Researcher: The target is a universal stress protein from Bacillaceae: MYKKILVPMDGSAHSTRALEHAVKLAKTVGSEKITILHVNNLRFTEQYYFVDISKLIDEENEAILKPAIEFLTESNVPHETHIFQGEPATIITDYAKEHDYSIIVMGSAGKGALKATLLGSVSRKVAQEAHCPVLIIK

The starting design is a 65-residue minibinder: MIKFEMENKELGAKALVVVSENDGNMSLDIKAELSPDAKIDDKEGFRDWLRKVLAESRKKKALLQ

A model of the two together, with the target as the first chain:
């Protein structure tokens, strides 16, 4: 049960708590792996050929993912990391379905959420559309 | 929707940033306007400035949730 766990990450406290919970779940049930998935929805409306925009995007992605990767490494849980550009809820649900993930474990909201009972827009849409169980961590 | 600007007069550049949400999906759109005398050969300066623009944009994006 829960052989493949998908954890969307955006660097928020909610996503970090979701990852921590996913590690506990994986150890308890003997999951095969945890996959961290970050969806970057940053758009530059014009080309800025005098500046290496791809490097800026890579730096931001690394800053979000580095603490999560370090935590997974220290936890000795098999893991992998994927980064996509696009619409978060759609990419999360499509990726989970395409690769037959057993469960999605995600934060209830992203950065800046103040209402503890309010689902963020991404988590609500994932819960509605996912093919598999979705565990929401508050 | 949040719109804001960040200017760097030394570089001759102004960033116009739009933070938006559509049906639960968040986006961050950044456009830089350059003056005729913009210092586009200062590539390190522009990269450092855009990094600051991104950081501020993420702060404002968090306020929408």

Where do they meet?

Modeller: The binder's third strand pairs with the target's backbone around R43 and T45. Its helix lies against target L42, F50, V51 and L56, beside the charged K55, E59 and E60. All structures and binding outcomes here are computed, not measured.

Researcher: Binder R47, in the helix, touches target L56 and sits near K55. What does R47→E do?

Modeller: Predicted binding is stronger, making this mutant the incumbent, the design that further substitutions build on and are compared with. E47 forms a salt bridge with target K55, probably turning repulsion into attraction.

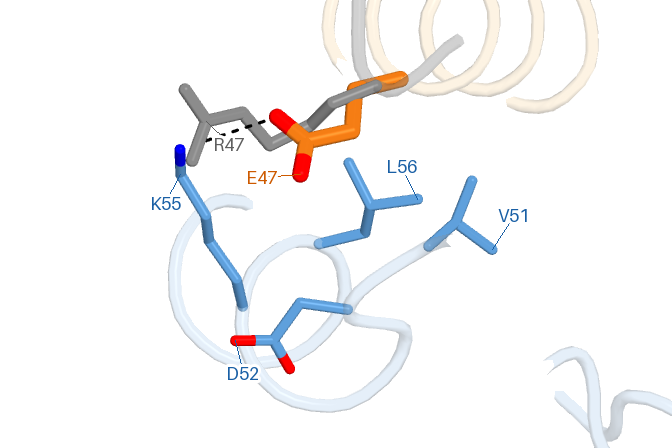
R47→E, with the old side chain gray, the new one orange, and target V51, D52, K55 and L56 blue. Each close-up shows one of several predicted models, with close polar atoms joined by dashes; a bond that most other predictions lack is treated as absent in the text.

Researcher: On the third strand, binder K31 makes a salt bridge with target E46. What about K31→R?

Modeller: It ranks about the same, so K31 stays. Arginine keeps the positive charge and rests against target E46, though without the bridge.

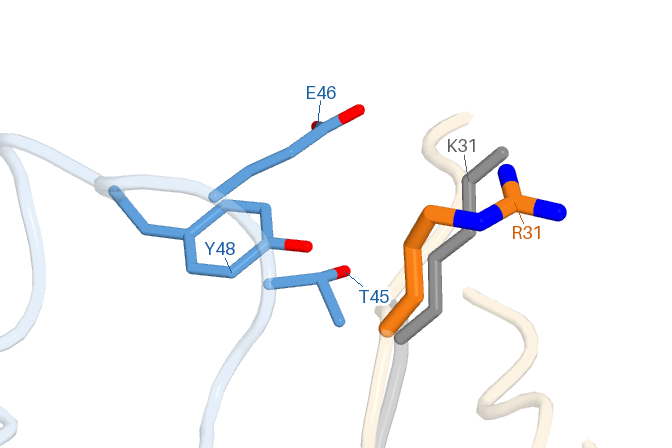
K31→R beside target T45, E46 and Y48.

Researcher: Further along, binder L34 leans on target F50. How does L34→E fare?

Modeller: It ranks far worse, and the binder cannot be placed reliably. A charged carboxylate is presumably a poor partner for that nonpolar ring.

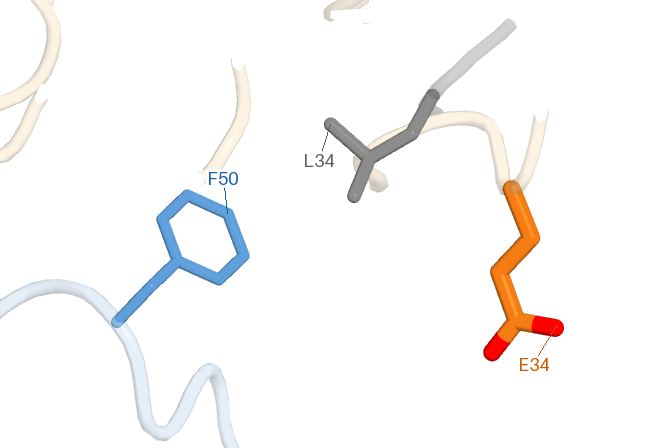
L34→E laid onto the incumbent's pose, near target F50.

Researcher: Binder I40 reaches target F50 from a loop. And I40→E?

Modeller: Predicted binding is weaker. The glutamate finds no lasting partner on the target, suggesting that useful hydrophobic cover for F50 is lost.

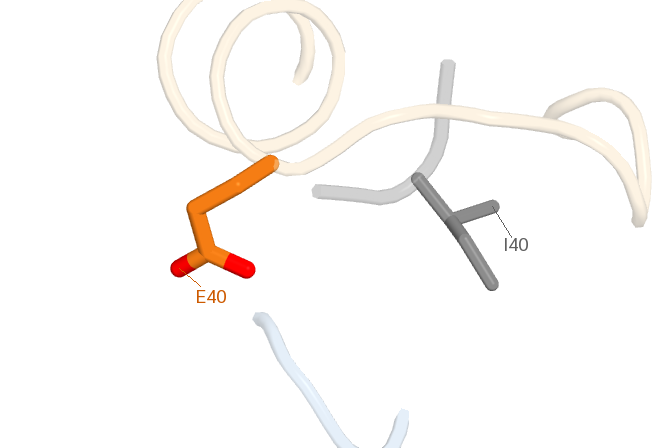
I40→E, with the incumbent laid onto the mutant's pose.

Researcher: From the helix, binder F46 contacts target F50 and V51. What happens with F46→R?

Modeller: That comes out far behind in the prediction, with no dependable docking arrangement. Burying a charge in this hydrophobic cluster is likely costly.

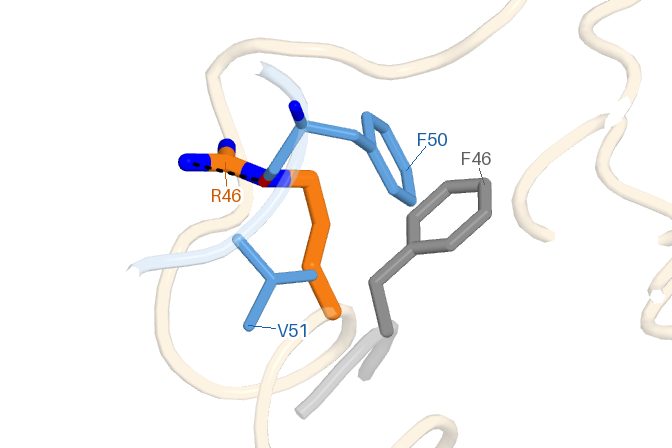
F46→R near target F50 and V51.

Researcher: The binder's terminal Q65 hydrogen-bonds to the backbone of target G110. What of Q65→A?

Modeller: It is predicted to be harmless, without displacing the incumbent. Alanine only grazes target A109, G110, G120 and S121, so the hydrogen bond appears dispensable.

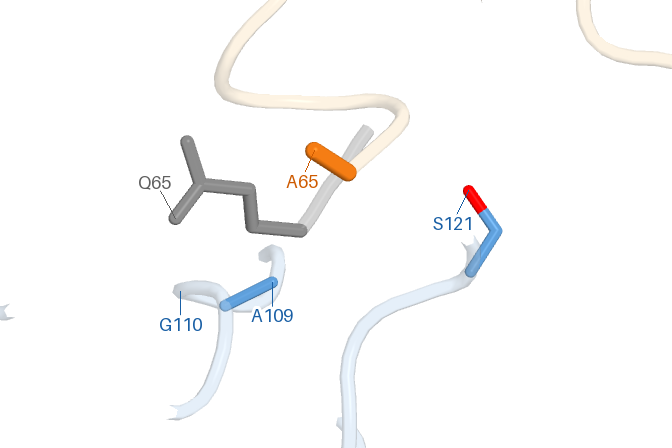
Q65→A near target A109, G110 and S121, with the incumbent laid onto the mutant's pose.

Researcher: On the binder's pairing strand, D29 forms a salt bridge with target R43, while A32 touches target Y48 and bonds to it through the backbone. What about D29→Y with A32→D?

Modeller: The pair ranks worse, and its placement is uncertain. Losing the bridge or putting a charge beside target Y48 could each be responsible; this mutant cannot separate them.

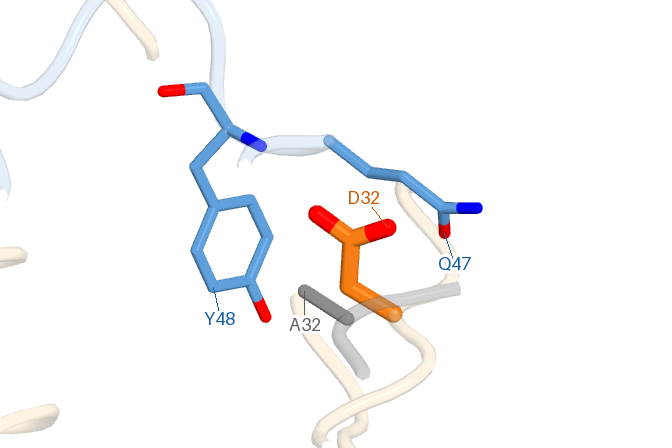
A32→D beside target Q47 and Y48.

Researcher: Binder L63, late in the helix, just brushes target L114. Does L63→N matter?

Modeller: The prediction is essentially unchanged, and L63 stays. Asparagine makes no consistent contact, as suits a peripheral position.

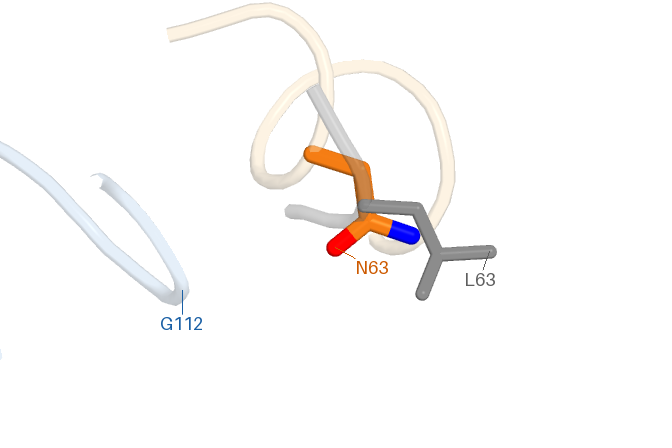
L63→N near target G112.

Researcher: Binder L50, in the helix, nestles against target F44, V51 and L56. How does L50→M compare?

Modeller: It ranks level, so leucine remains. Methionine keeps target V51 and L56, probably because it is similarly sized and nonpolar. The pose shifts: binder L28 now meets target F44, while binder D23 loses its bridge to target K125.

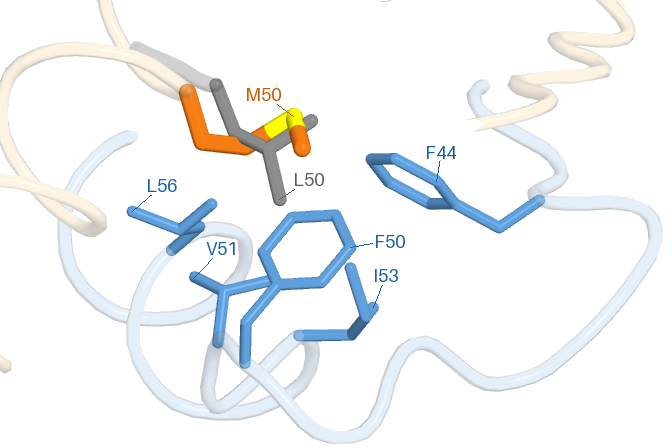
L50→M among target F44, V51, I53 and L56.

Researcher: Back at binder L34, against target F50, what does L34→Y do?

Modeller: The mutant comes out behind in the prediction. Tyrosine still meets target F50, but binder K31 loses its bridge to target E46. The bulkier, more polar ring may fit less well than leucine.

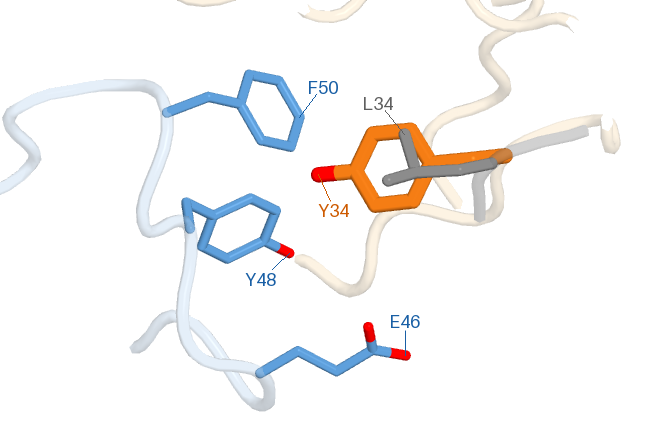
L34→Y beside target E46, Y48 and F50.

Researcher: Binder A32 offers target Y48 a methyl group and a backbone hydrogen bond. And A32→I?

Modeller: It ranks better and joins E47 in the incumbent. Isoleucine keeps both interactions and also reaches target F44. The added nonpolar contact, from a residue that favors strands, plausibly outweighs the loss of binder K31's bridge to target E46.

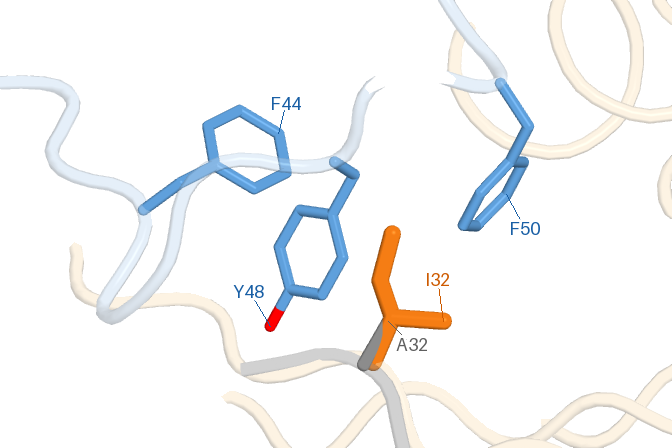
A32→I among target F44, Y48 and F50.

Researcher: Binder L50 now lies against target V51 and L56. What about L50→A?

Modeller: This substitution is predicted to be harmful. Alanine scarcely reaches either residue and likely leaves a gap.

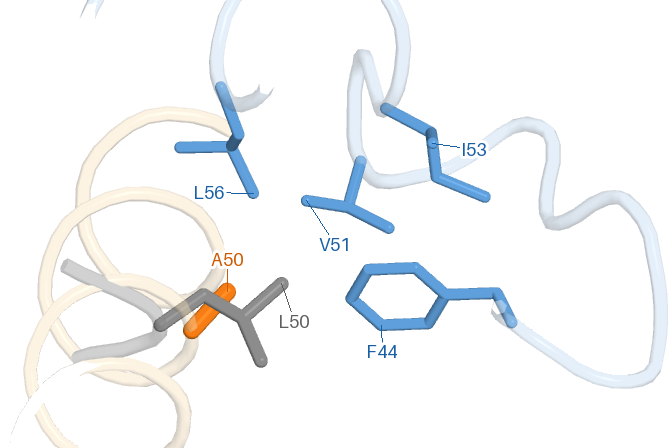
L50→A near target F44, V51, I53 and L56.

Researcher: On the pairing strand, binder M26 bonds through its backbone to target N41, and binder K31 touches target T45. How do M26→Y and K31→T fare together?

Modeller: They roughly tie with the incumbent and are not kept. Tyrosine retains the backbone bond, hydrogen-bonds to target S121 and contacts V122; threonine hydrogen-bonds to target T45. The contacts don't explain why nothing improves.

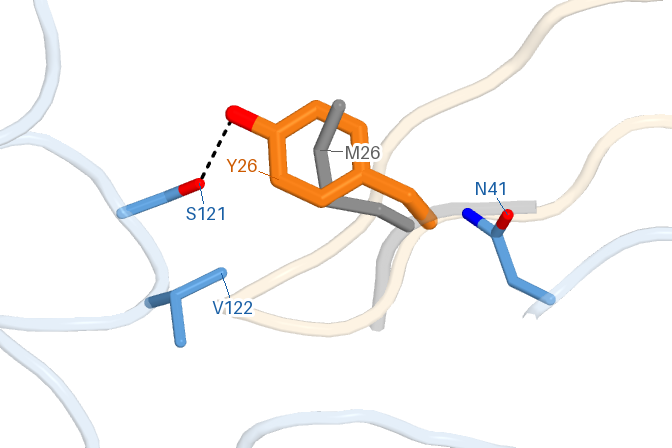
M26→Y beside target N41, S121 and V122.

Researcher: Binder loop residue D23 pairs its charge with target K125, and binder L50 meets target V51 and L56. What of D23→Y with L50→I?

Modeller: Predicted binding is about equal, so the incumbent stands. Tyrosine stays against target K125, trading the salt bridge for a backbone hydrogen bond. Isoleucine keeps leucine's partners and adds target F44. The substitutions could be neutral or offsetting.

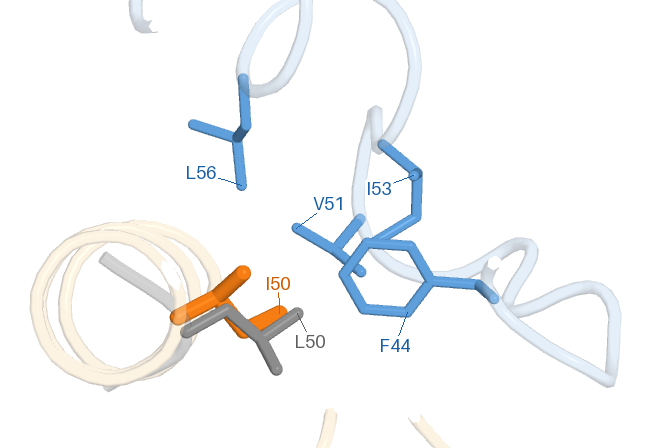
L50→I among target F44, V51, I53 and L56.

Researcher: Binder S27, on the pairing strand, hydrogen-bonds to target R43. And S27→T?

Modeller: The ranking hardly moves, and serine stays. Threonine rests against target R43 without that bond, which suggests it contributes little.

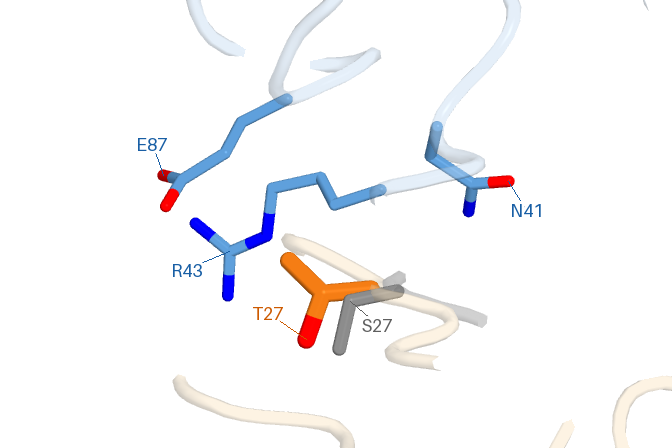
S27→T near target N41, R43 and E87.

Researcher: Binder L34 covers target F50, and binder E47 bridges to target K55. What happens with L34→Q plus E47→R?

Modeller: Predicted binding is much weaker, with no trustworthy pose. Both may contribute: arginine already ranks below glutamate at 47, and glutamine brings a polar group to target F50.

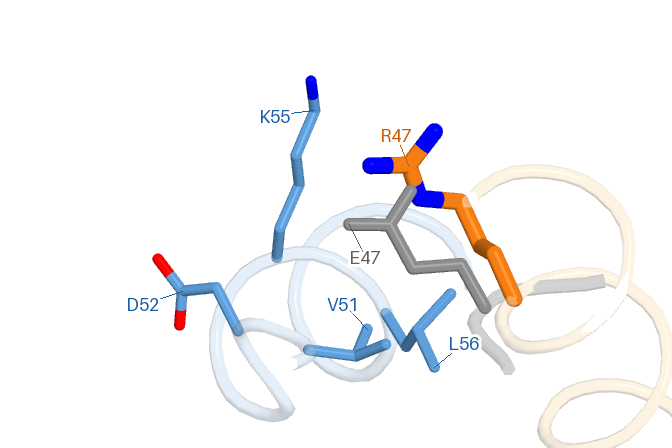
E47→R near target V51, D52, K55 and L56.

Researcher: Binder L28 pairs backbones with target N41 and R43 and touches L42, while binder K61, in the helix, only skims target N41. What about L28→I with K61→E?

Modeller: This mutant comes out far ahead in the prediction and becomes the incumbent. I28 keeps leucine's contacts, E61 hydrogen-bonds to target N41, and binder R58 now reaches target L42. Isoleucine may steady the strand while glutamate anchors the helix, but neither can be credited alone.

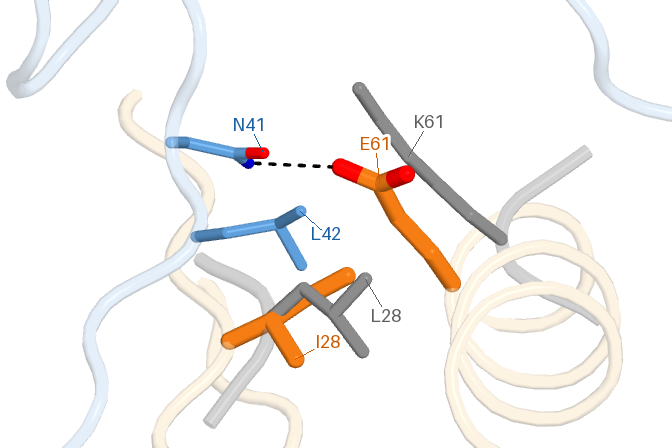
L28→I and K61→E beside target N41 and L42.

Researcher: Binder I28 now sits against target L42, and binder Q65 lightly brushes the target's G110–G112 loop and S121. How does I28→E with Q65→L compare?

Modeller: It ranks far worse. E28 keeps the backbone pairing and the contact with target L42, and L65 meets target G112 and K115, so the contacts offer no clear explanation. Charge beside the nonpolar L42 is a plausible cause, though neither substitution is isolated.

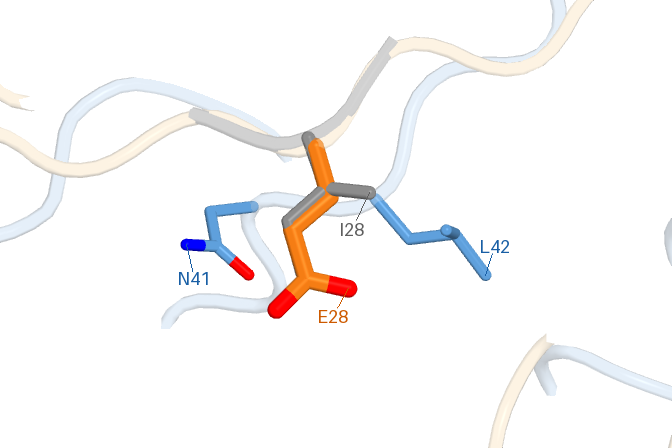
I28→E beside target N41 and L42.

Researcher: Binder L50 still contacts target V51 and L56. What does L50→W do?

Modeller: Predicted binding is weaker. Tryptophan keeps target L56 but exchanges V51 for L42 and I53, and binder I30 loses its backbone pairing with target T45. The large ring probably disturbs the neighboring strand.

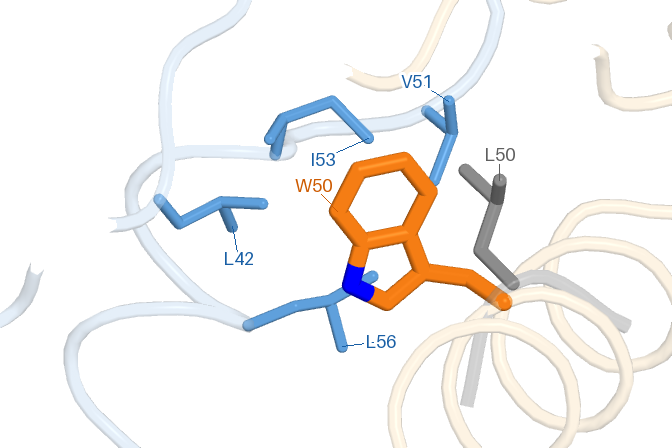
L50→W among target L42, V51, I53 and L56.

Researcher: Which design is best overall?

Modeller: The one carrying R47→E, A32→I, L28→I and K61→E, which ranks far better than the start and has a confidently predicted interface: MIKFEMENKELGAKALVVVSENDGNMSIDIKIELSPDAKIDDKEGFEDWLRKVLAESRKKEALLQ

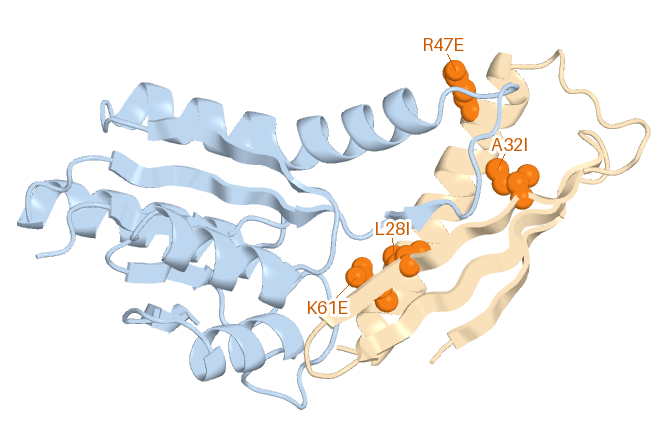
The final complex, with the target pale blue, the binder pale orange and the substituted side chains as orange spheres.

Researcher: So what does this target want from a binder?

Modeller: The predictions favor a strand paired with the target's backbone at N41, R43 and T45, with branched nonpolar side chains at binder 28, 30 and 32 facing target L42, F44 and Y48. They also favor hydrophobic cover for target F50 from binder L34, I40 and F46, and a medium-sized nonpolar residue at binder 50 against target V51 and L56.

Around that core, glutamate is preferred at binder 47, opposite target K55. Glutamate at binder 61, near target N41, is supported only together with I28. Binder positions 27, 31, 63 and 65 seem more tolerant. The models argue against charge in the cluster around target F50, tyrosine at binder 34, a very small or very large residue at binder 50, and a positive charge at binder 47.